Mutating a nanobody against a HicB family antitoxin

The most distinctive residue at this site is a phenylalanine on a β-strand, with hydrophobic neighbours and charged residues around the rim. It belongs to a type II toxin-antitoxin system HicB family antitoxin from Erysipelotrichaceae, and the binder is a nanobody. All structures and outcomes here come from computation, not experiment.

Target: MATYPVVVTKEGRMFVVLFPDFNGMSAFGETFEKALDKGADALKATLRLLKRDGEKFPRASDAKRLDLVKILRERSLNPAQETRITAISVDVDS

Starting nanobody: QVQLVESGGSLVQPGGSLRLSCAASGRLFGIANMGWFRQAPGKEREFVAAINWSGDSTNYADSAKGRFTLSRDNTKNTVYLQMNSLKPDDTAVYYCAARLGFEVTPLKVLYAYWGQGTQVTVSS

Folding the sequences together gives this model.
């Protein structure tokens, strides 16, 4: 079981999920729940690849210390009223 | 840590063809979704096409369907955009972009890595 914080915000009609600990990883969906589900799929696939290749998993950031403004600005995103921090957990071995 | 370099932009006549290349470097290219975007003078950067890491899923903007084909060669860490039946409206700077994610997407804000662009000009 691996757990990472994520930032979820809205862009147009889509919810966007950003992974502070995985440079370049993102997910999206038409609802908050769908976006998180797609994020879990992406996270699991990435961790399985790292494990297959013998690579270390990134250390998970402390959610309370994330700089939301910097994270969103790097992607040209502005905070939406529905912006929040949550976590995604996946079981790499299942 | 993904770096992208586009090449192949040129001046071509209407109805002509051109192939753009995007060479990628970095450890995670093999799981990156790759996209092409373009920006014409006075317009916002717009989606053209995207392909997933296995090459088995693609998405094309309506303006590209039937004329453009995106492919990738993971042994060379390169994606190719074959552009046929070119029109003056295809004139733009073409940008390669990359993201790590499950699905291909037209949403430019999801792409973390960008090349410097290559100019395509379609003019008689």
């Amino acid at each position: 079981m691996a757990t990472y914080p994520v930032v979820v915000t809205k862009e147009g009609r889509m919810f966007v999920v950003l992974f502070p600990d995985f440079n370049g990883m993102s997910a999206f969906g038409e609802t908050f729940e769908k976006a998180l589900d797609k994020g879990a799929d992406a996270l699991k696939a990435t961790l399985r690849l790292l494990k297959r290749d013998g690579e270390k998993f990134p250390r998970a950031s402390d959610a309370k210390r994330l700089d939301l403004v910097k994270i969103l600005r790097e992607r040209s995103l502005n905070p939406a009223q529905e912006t929040r921090i949550t976590a995604i957990s996946v079981d790499v071995d299942s | 840590q993904v770096q992208l370099v586009e090449s192949g932009g040129s001046l071509v006549q209407p109805g002509g063809s051109l192939r753009l290349s995007c060479a990628a470097s970095g450890r995670l290219f093999g799981i990156a979704n790759m996209g092409w975007f373009r920006q014409a003078p006075g317009k916002e950067r717009e989606f053209v096409a995207a392909i997933n890491w296995s090459g088995d899923s693609t998405n094309y903007a309506d303006s590209a369907k039937g004329r453009f084909t995106l492919s990738r060669d993971n042994t060379k860490n390169t994606v190719y955009l074959q552009m046929n039946s070119l029109k003056p409206d295809d004139t733009a700077v073409y940008y390669c972009a990359a993201r790590l994610g499950f699905e291909v997407t037209p949403l430019k804000v999801l792409y973390a890595y960008w090349g410097q662009g290559t100019q395509v000009t379609v003019s008689s």

Numbering is sequential along each chain, with no antibody scheme. That phenylalanine is target F28, and residues not marked as the target's are the binder's. Each step is compared with the parent, the best design so far.

The first step, E103→I with T105→V in CDR3, produces looser predicted binding than the parent. Both original residues lie against target F28, and E103 forms a salt bridge with target K38. The variant has no reliable pose, but isoleucine cannot pair with lysine, which may matter.

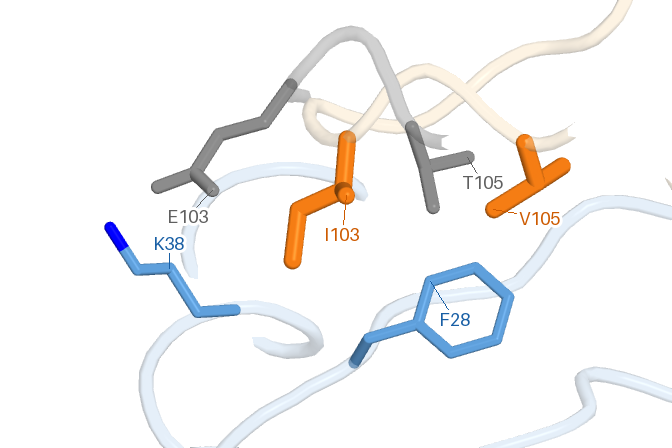
E103→I and T105→V beside target F28 and K38, with old side chains gray, new ones orange and target residues blue. In every panel, a dashed line is a polar contact in that particular model; the text goes by what most predictions agree on, which may be fewer bonds.

Honestly, the R99→H, F102→Y mutant looks like a step backward in the model. In the parent's CDR3, R99 hydrogen-bonds to target S26 and its backbone, while F102 rests on target D41. No dependable pose emerges; histidine may be too short to replace arginine.

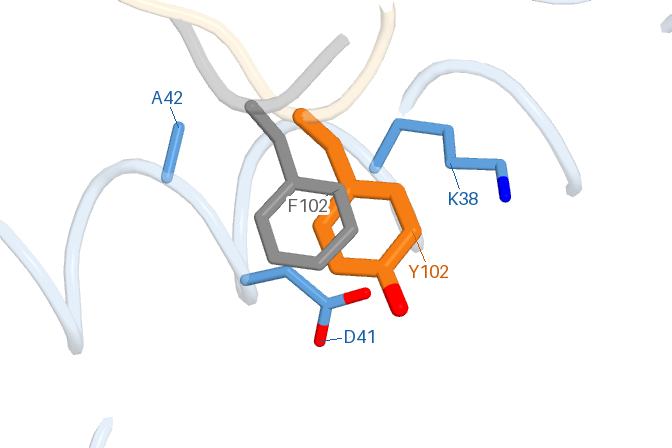
F102→Y near target K38, D41 and A42.

For binding to the target, L100→I with Y113→F is predicted to be beneficial. Like leucine, I100 forms backbone hydrogen bonds with target G24 and S26 and packs against target G24 and M25. F113 stays against target N23 and G24 but loses tyrosine's hydrogen bond to the former's backbone. The contacts don't explain the gain. This becomes the parent.

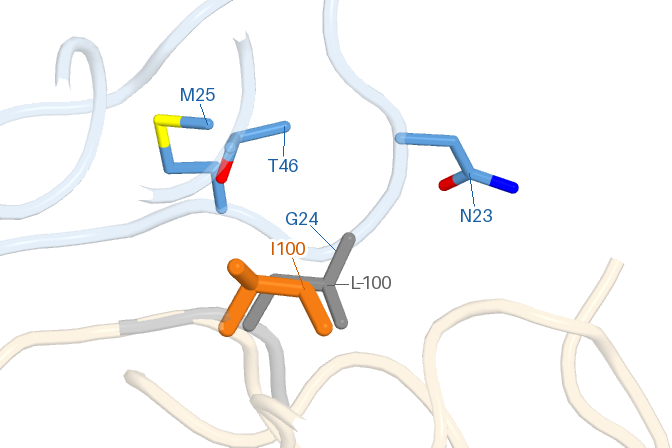
L100→I near target N23, G24, M25 and T46.

So here's the deal with the R99→Y, V109→T variant: it is predicted to bind worse. Y99 only grazes the target, giving up arginine's bonds to target S26, and L110 stops packing there. T109 keeps valine's contacts with target E11 and L77 and adds a backbone bond to target R75, so I suspect the missing arginine.

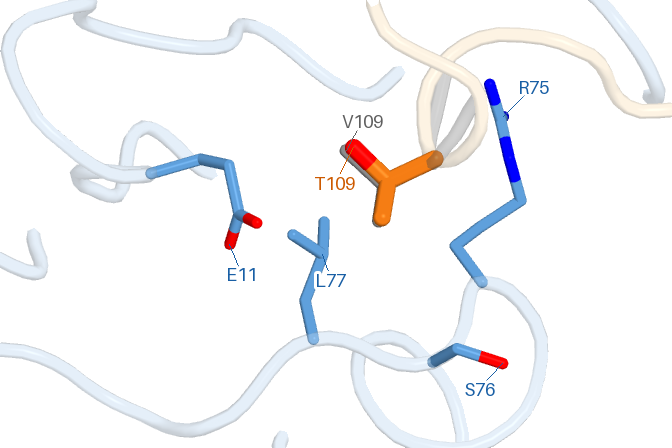
V109→T near target E11, R75 and L77.

F102→Y with L110→P appears beneficial to predicted binding, and both carry forward. Y102 touches target A45 as well as D41. P110 retains contact with target V16 and backbone bonds to target S26 and R75, but sheds leucine's packing against target S26 and F28. Nearby, L107 gains target E11 and F28, and K108 bonds to target E11 through its backbone, while I100 loses target G24 and E103 stops packing against target K38. Proline may stiffen the loop usefully, though neither mutation is tested alone.

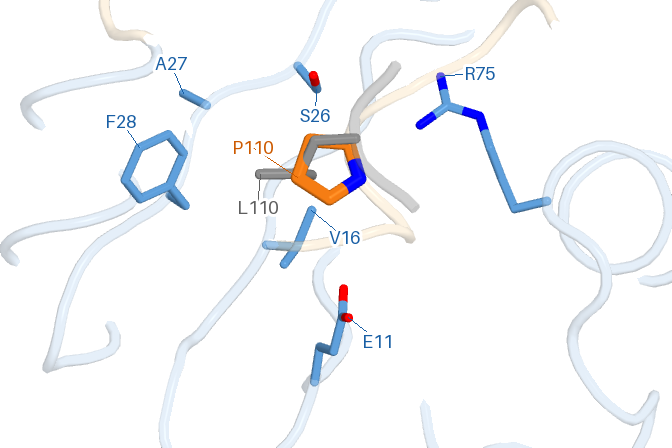
L110→P near target V16, S26, F28 and R75.

Compared with the parent, R27→Y with K108→N produces far looser predicted binding. R27, in CDR1, only brushes target N23, and K108 contacts the target through its backbone. Those contacts say little about why the variant lacks a trustworthy pose.

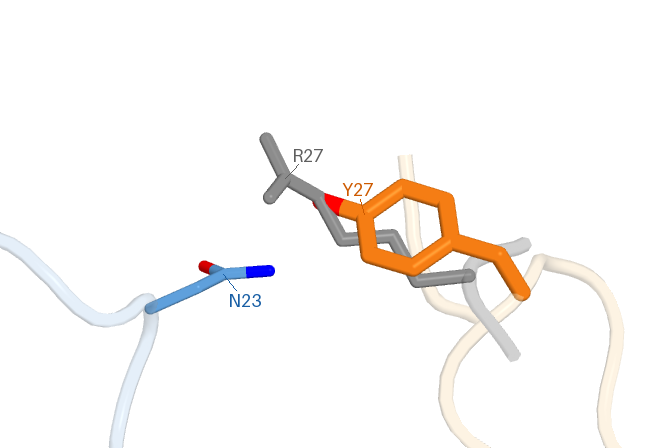
R27→Y near target N23, overlaid on the parent's pose.

The I31→K, V109→H mutant looks like a big step backward in the model, with no reliable pose. I31, in CDR1, has no stable contact by now, but V109 nestles among target E11, V16 and L77. A larger, polar ring plausibly fits badly there.

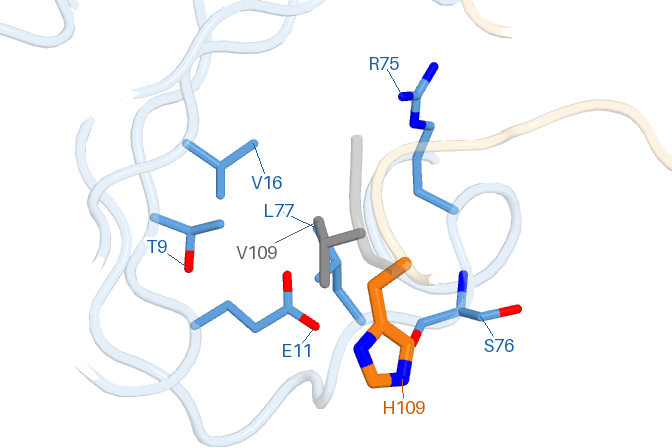
V109→H near target E11, V16, R75 and L77.

For predicted binding, T105→S with K108→P is strongly detrimental, and the placement becomes uncertain. Serine lacks a methyl that may help T105 pack against target F28. Proline removes a backbone NH and restricts the loop, possibly disrupting K108's bond to target E11.

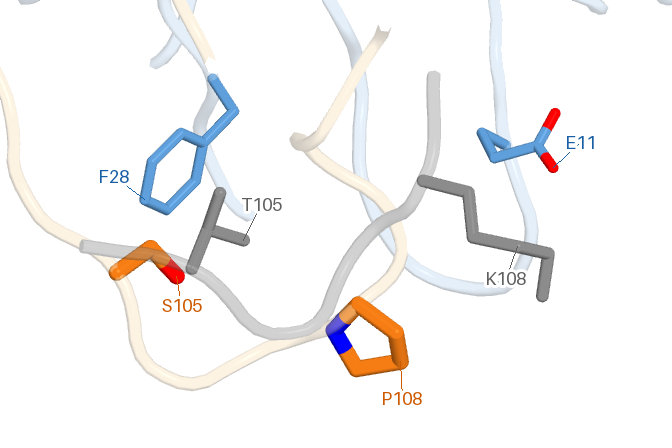
T105→S and K108→P near target F28 and E11.

Here's the deal with N33→A plus I100→N: the variant is predicted to bind far better. Position 33, in CDR1, makes no lasting contact either way. N100 keeps isoleucine's packing on target M25 and backbone bond with target S26, and adds hydrogen bonds to the backbone of target F22 and N23. F29 gains target T46, and P110 gains target F28 while losing its bond to target R75. An amide satisfying the target's loop backbone is the likeliest explanation, though A33 could contribute. This is the new parent.

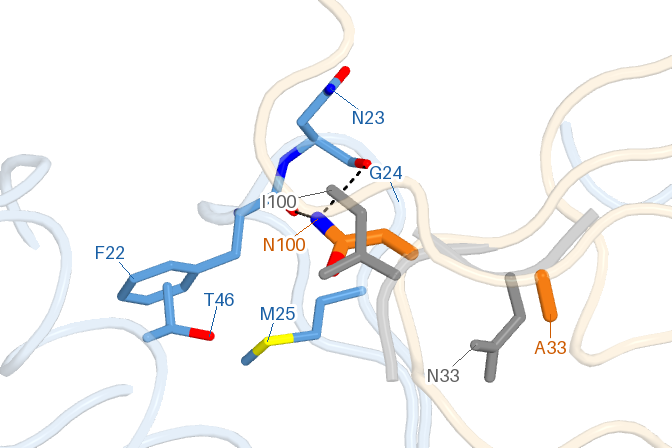
I100→N and N33→A, with target F22, N23, G24, M25 and T46.

E103→I with L107→A appears highly detrimental to modelled binding. No convincing pose forms. Isoleucine again removes the charge facing target K38, and alanine is probably too small to cover target E11, M14 and F28 as L107 does.

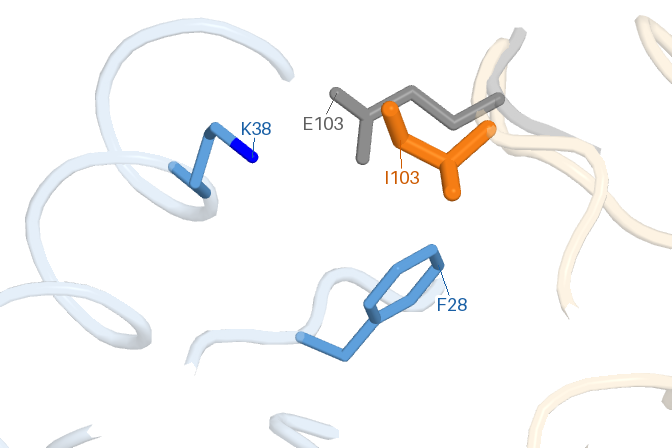
E103→I near target F28 and K38, overlaid on the parent's pose.

Against the parent, L107→H with Y111→D produces far looser predicted binding and no settled pose. Histidine brings polarity to leucine's largely greasy patch at target M14 and F28. Y111 only skims target R75, so its role is unclear.

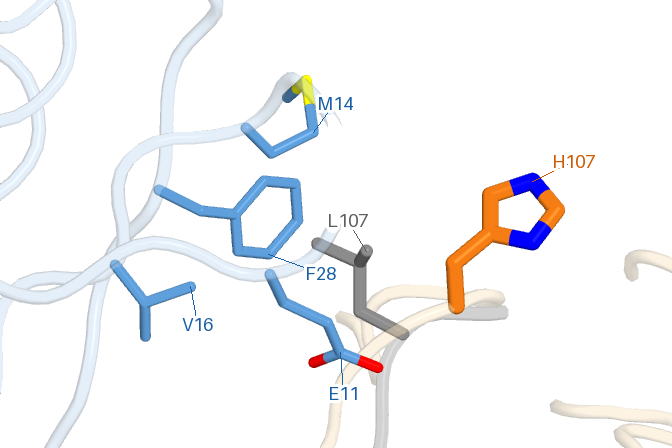
L107→H near target E11, M14, V16 and F28, overlaid on the parent's pose.

Honestly, the K108→F, Y111→E mutant looks like a major step backward in the prediction, without a dependable pose. The parent has only K108's backbone bond to target E11 and Y111's glancing contact with target R75. These side chains might support the loop's shape, but the contacts can't tell us.

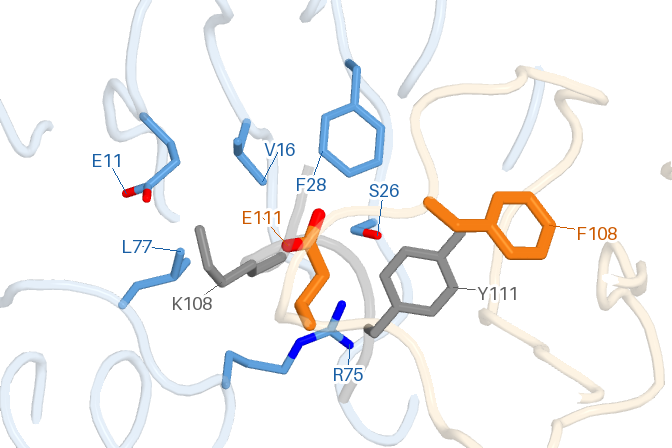
K108→F and Y111→E near target E11, F28, R75 and L77.

For binding to the target, F29→L with N100→S is predicted to be very detrimental. F29, in CDR1, sits against target helix residues T46, L49 and L50, whereas leucine hardly reaches that surface. S100 still touches target M25 but loses all of asparagine's hydrogen bonds. R27 trades its backbone bond to target N23 for a salt bridge with target E55. Both replacements may simply be too small.

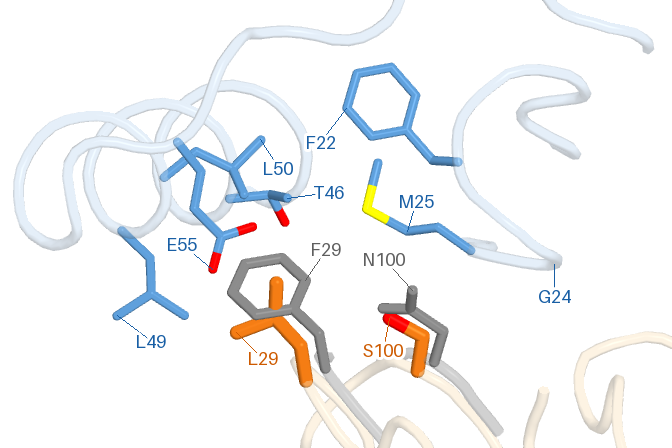
F29→L and N100→S near target F22, M25, T46, L49 and L50.

So here's the deal with R99→Q plus N100→M: predicted binding is far worse, and the pose is unresolved. Glutamine lacks the reach of R99, which bonds to target S26 and now packs against target F28. Methionine cannot reproduce the amide's bonds to target F22 and N23. Either loss could be responsible.

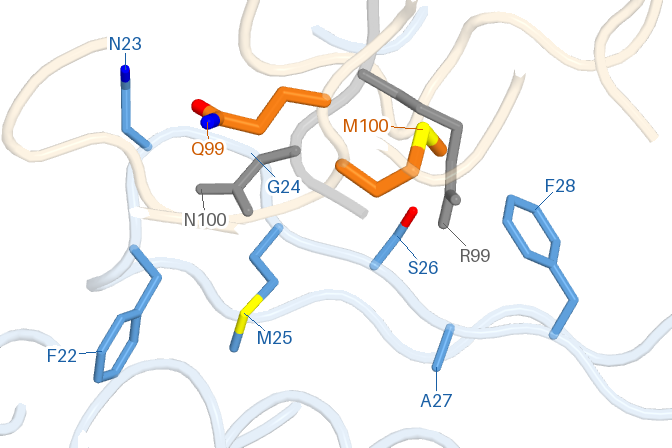
R99→Q and N100→M near target F22, N23, S26 and F28.

N100→L with P110→V appears strongly detrimental to predicted binding. L100 holds on to target M25 and S26 but loses the bonds to target F22 and N23, again suggesting the amide matters. V110 packs against target V16 and S26 instead of V16 and F28, and both L107 and K108 lose target E11. R27 leaves target N23 for salt bridges with target D53 and E55, which evidently don't compensate.

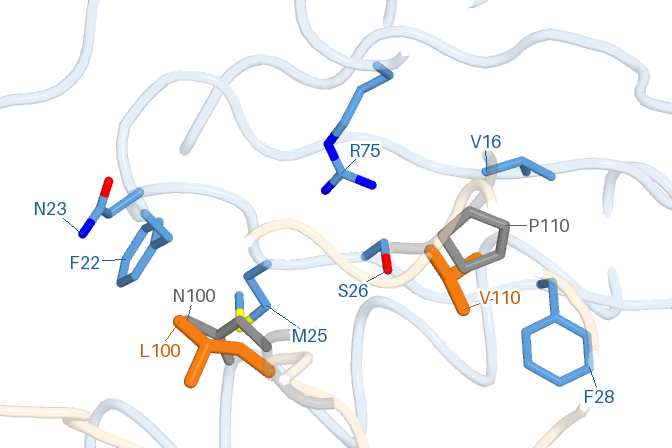
N100→L and P110→V near target V16, F22, N23, S26 and F28.

F29→V with Y111→N produces far looser predicted binding than the parent, and no credible pose. Valine probably cannot span target T46, L49 and L50 as the ring does, though Y111, marginal beside target R75, changes too.

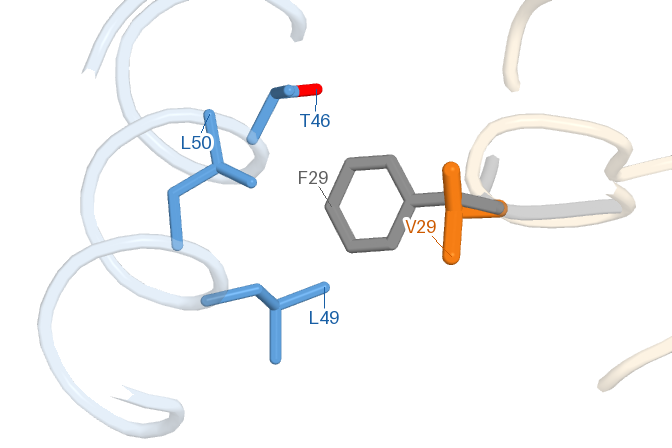
F29→V near target T46, L49 and L50, overlaid on the parent's pose.

The V109→S, Y111→F mutant looks like a large step backward in the model. S109 keeps the backbone bonds to target E11 and R75 and adds a hydrogen bond to the former, but of valine's packing against target E11, V16, R75 and L77, only the last survives. F111 grazes target R75 just as tyrosine does, so lost packing seems the likelier cause.

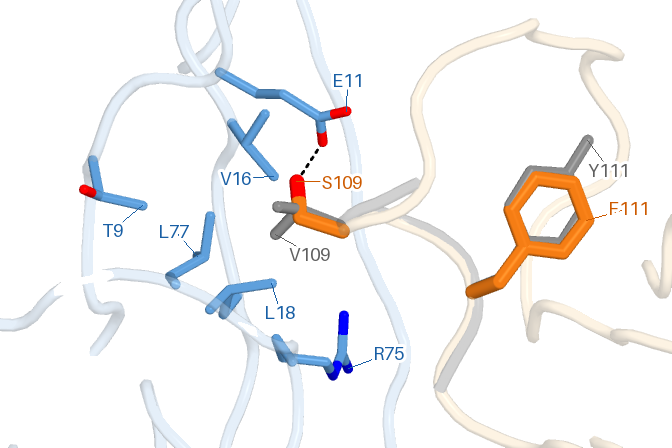
V109→S and Y111→F near target E11, V16, R75 and L77.

The best design overall comes from the ninth step and carries N33→A, L100→N, F102→Y, L110→P and Y113→F. It is predicted to bind far better than the start, with a confidently modelled interface.

Final nanobody: QVQLVESGGSLVQPGGSLRLSCAASGRLFGIAAMGWFRQAPGKEREFVAAINWSGDSTNYADSAKGRFTLSRDNTKNTVYLQMNSLKPDDTAVYYCAARNGYEVTPLKVPYAFWGQGTQVTVSS

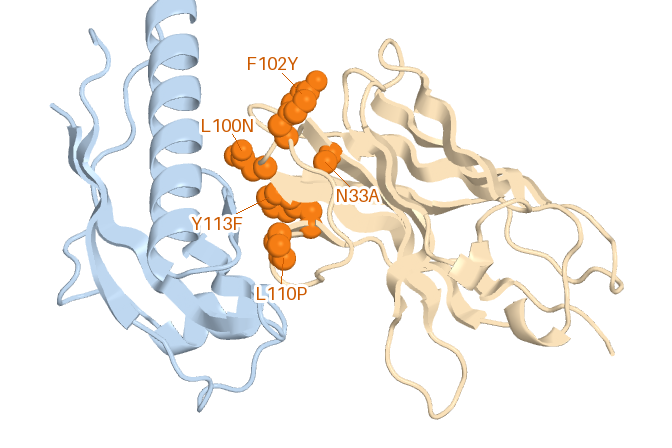
The final complex, target pale blue and binder pale orange, with side chains that differ from the start as orange spheres.

So what does this target want? With mutations always paired, individual preferences are inferences. The predictions favor a CDR3 that hydrogen-bonds along the target's F22 to S26 stretch, using arginine at 99 and asparagine at 100. They favor surrounding target F28 with R99, E103, T105, L107 and P110, with the glutamate also pairing with target K38. Position 109 suits a compact hydrophobe like valine between target V16 and L77, and position 29 suits an aromatic ring against the target's helix.

They disfavor shrinking the side chains at 29 and 107, putting polar ones at 107 and 109, or giving up the charges at 99 and 103 or the amide at 100. Be careful with K108 and Y111 too: their side chains do little visibly, yet every variant changing either is predicted to bind far worse.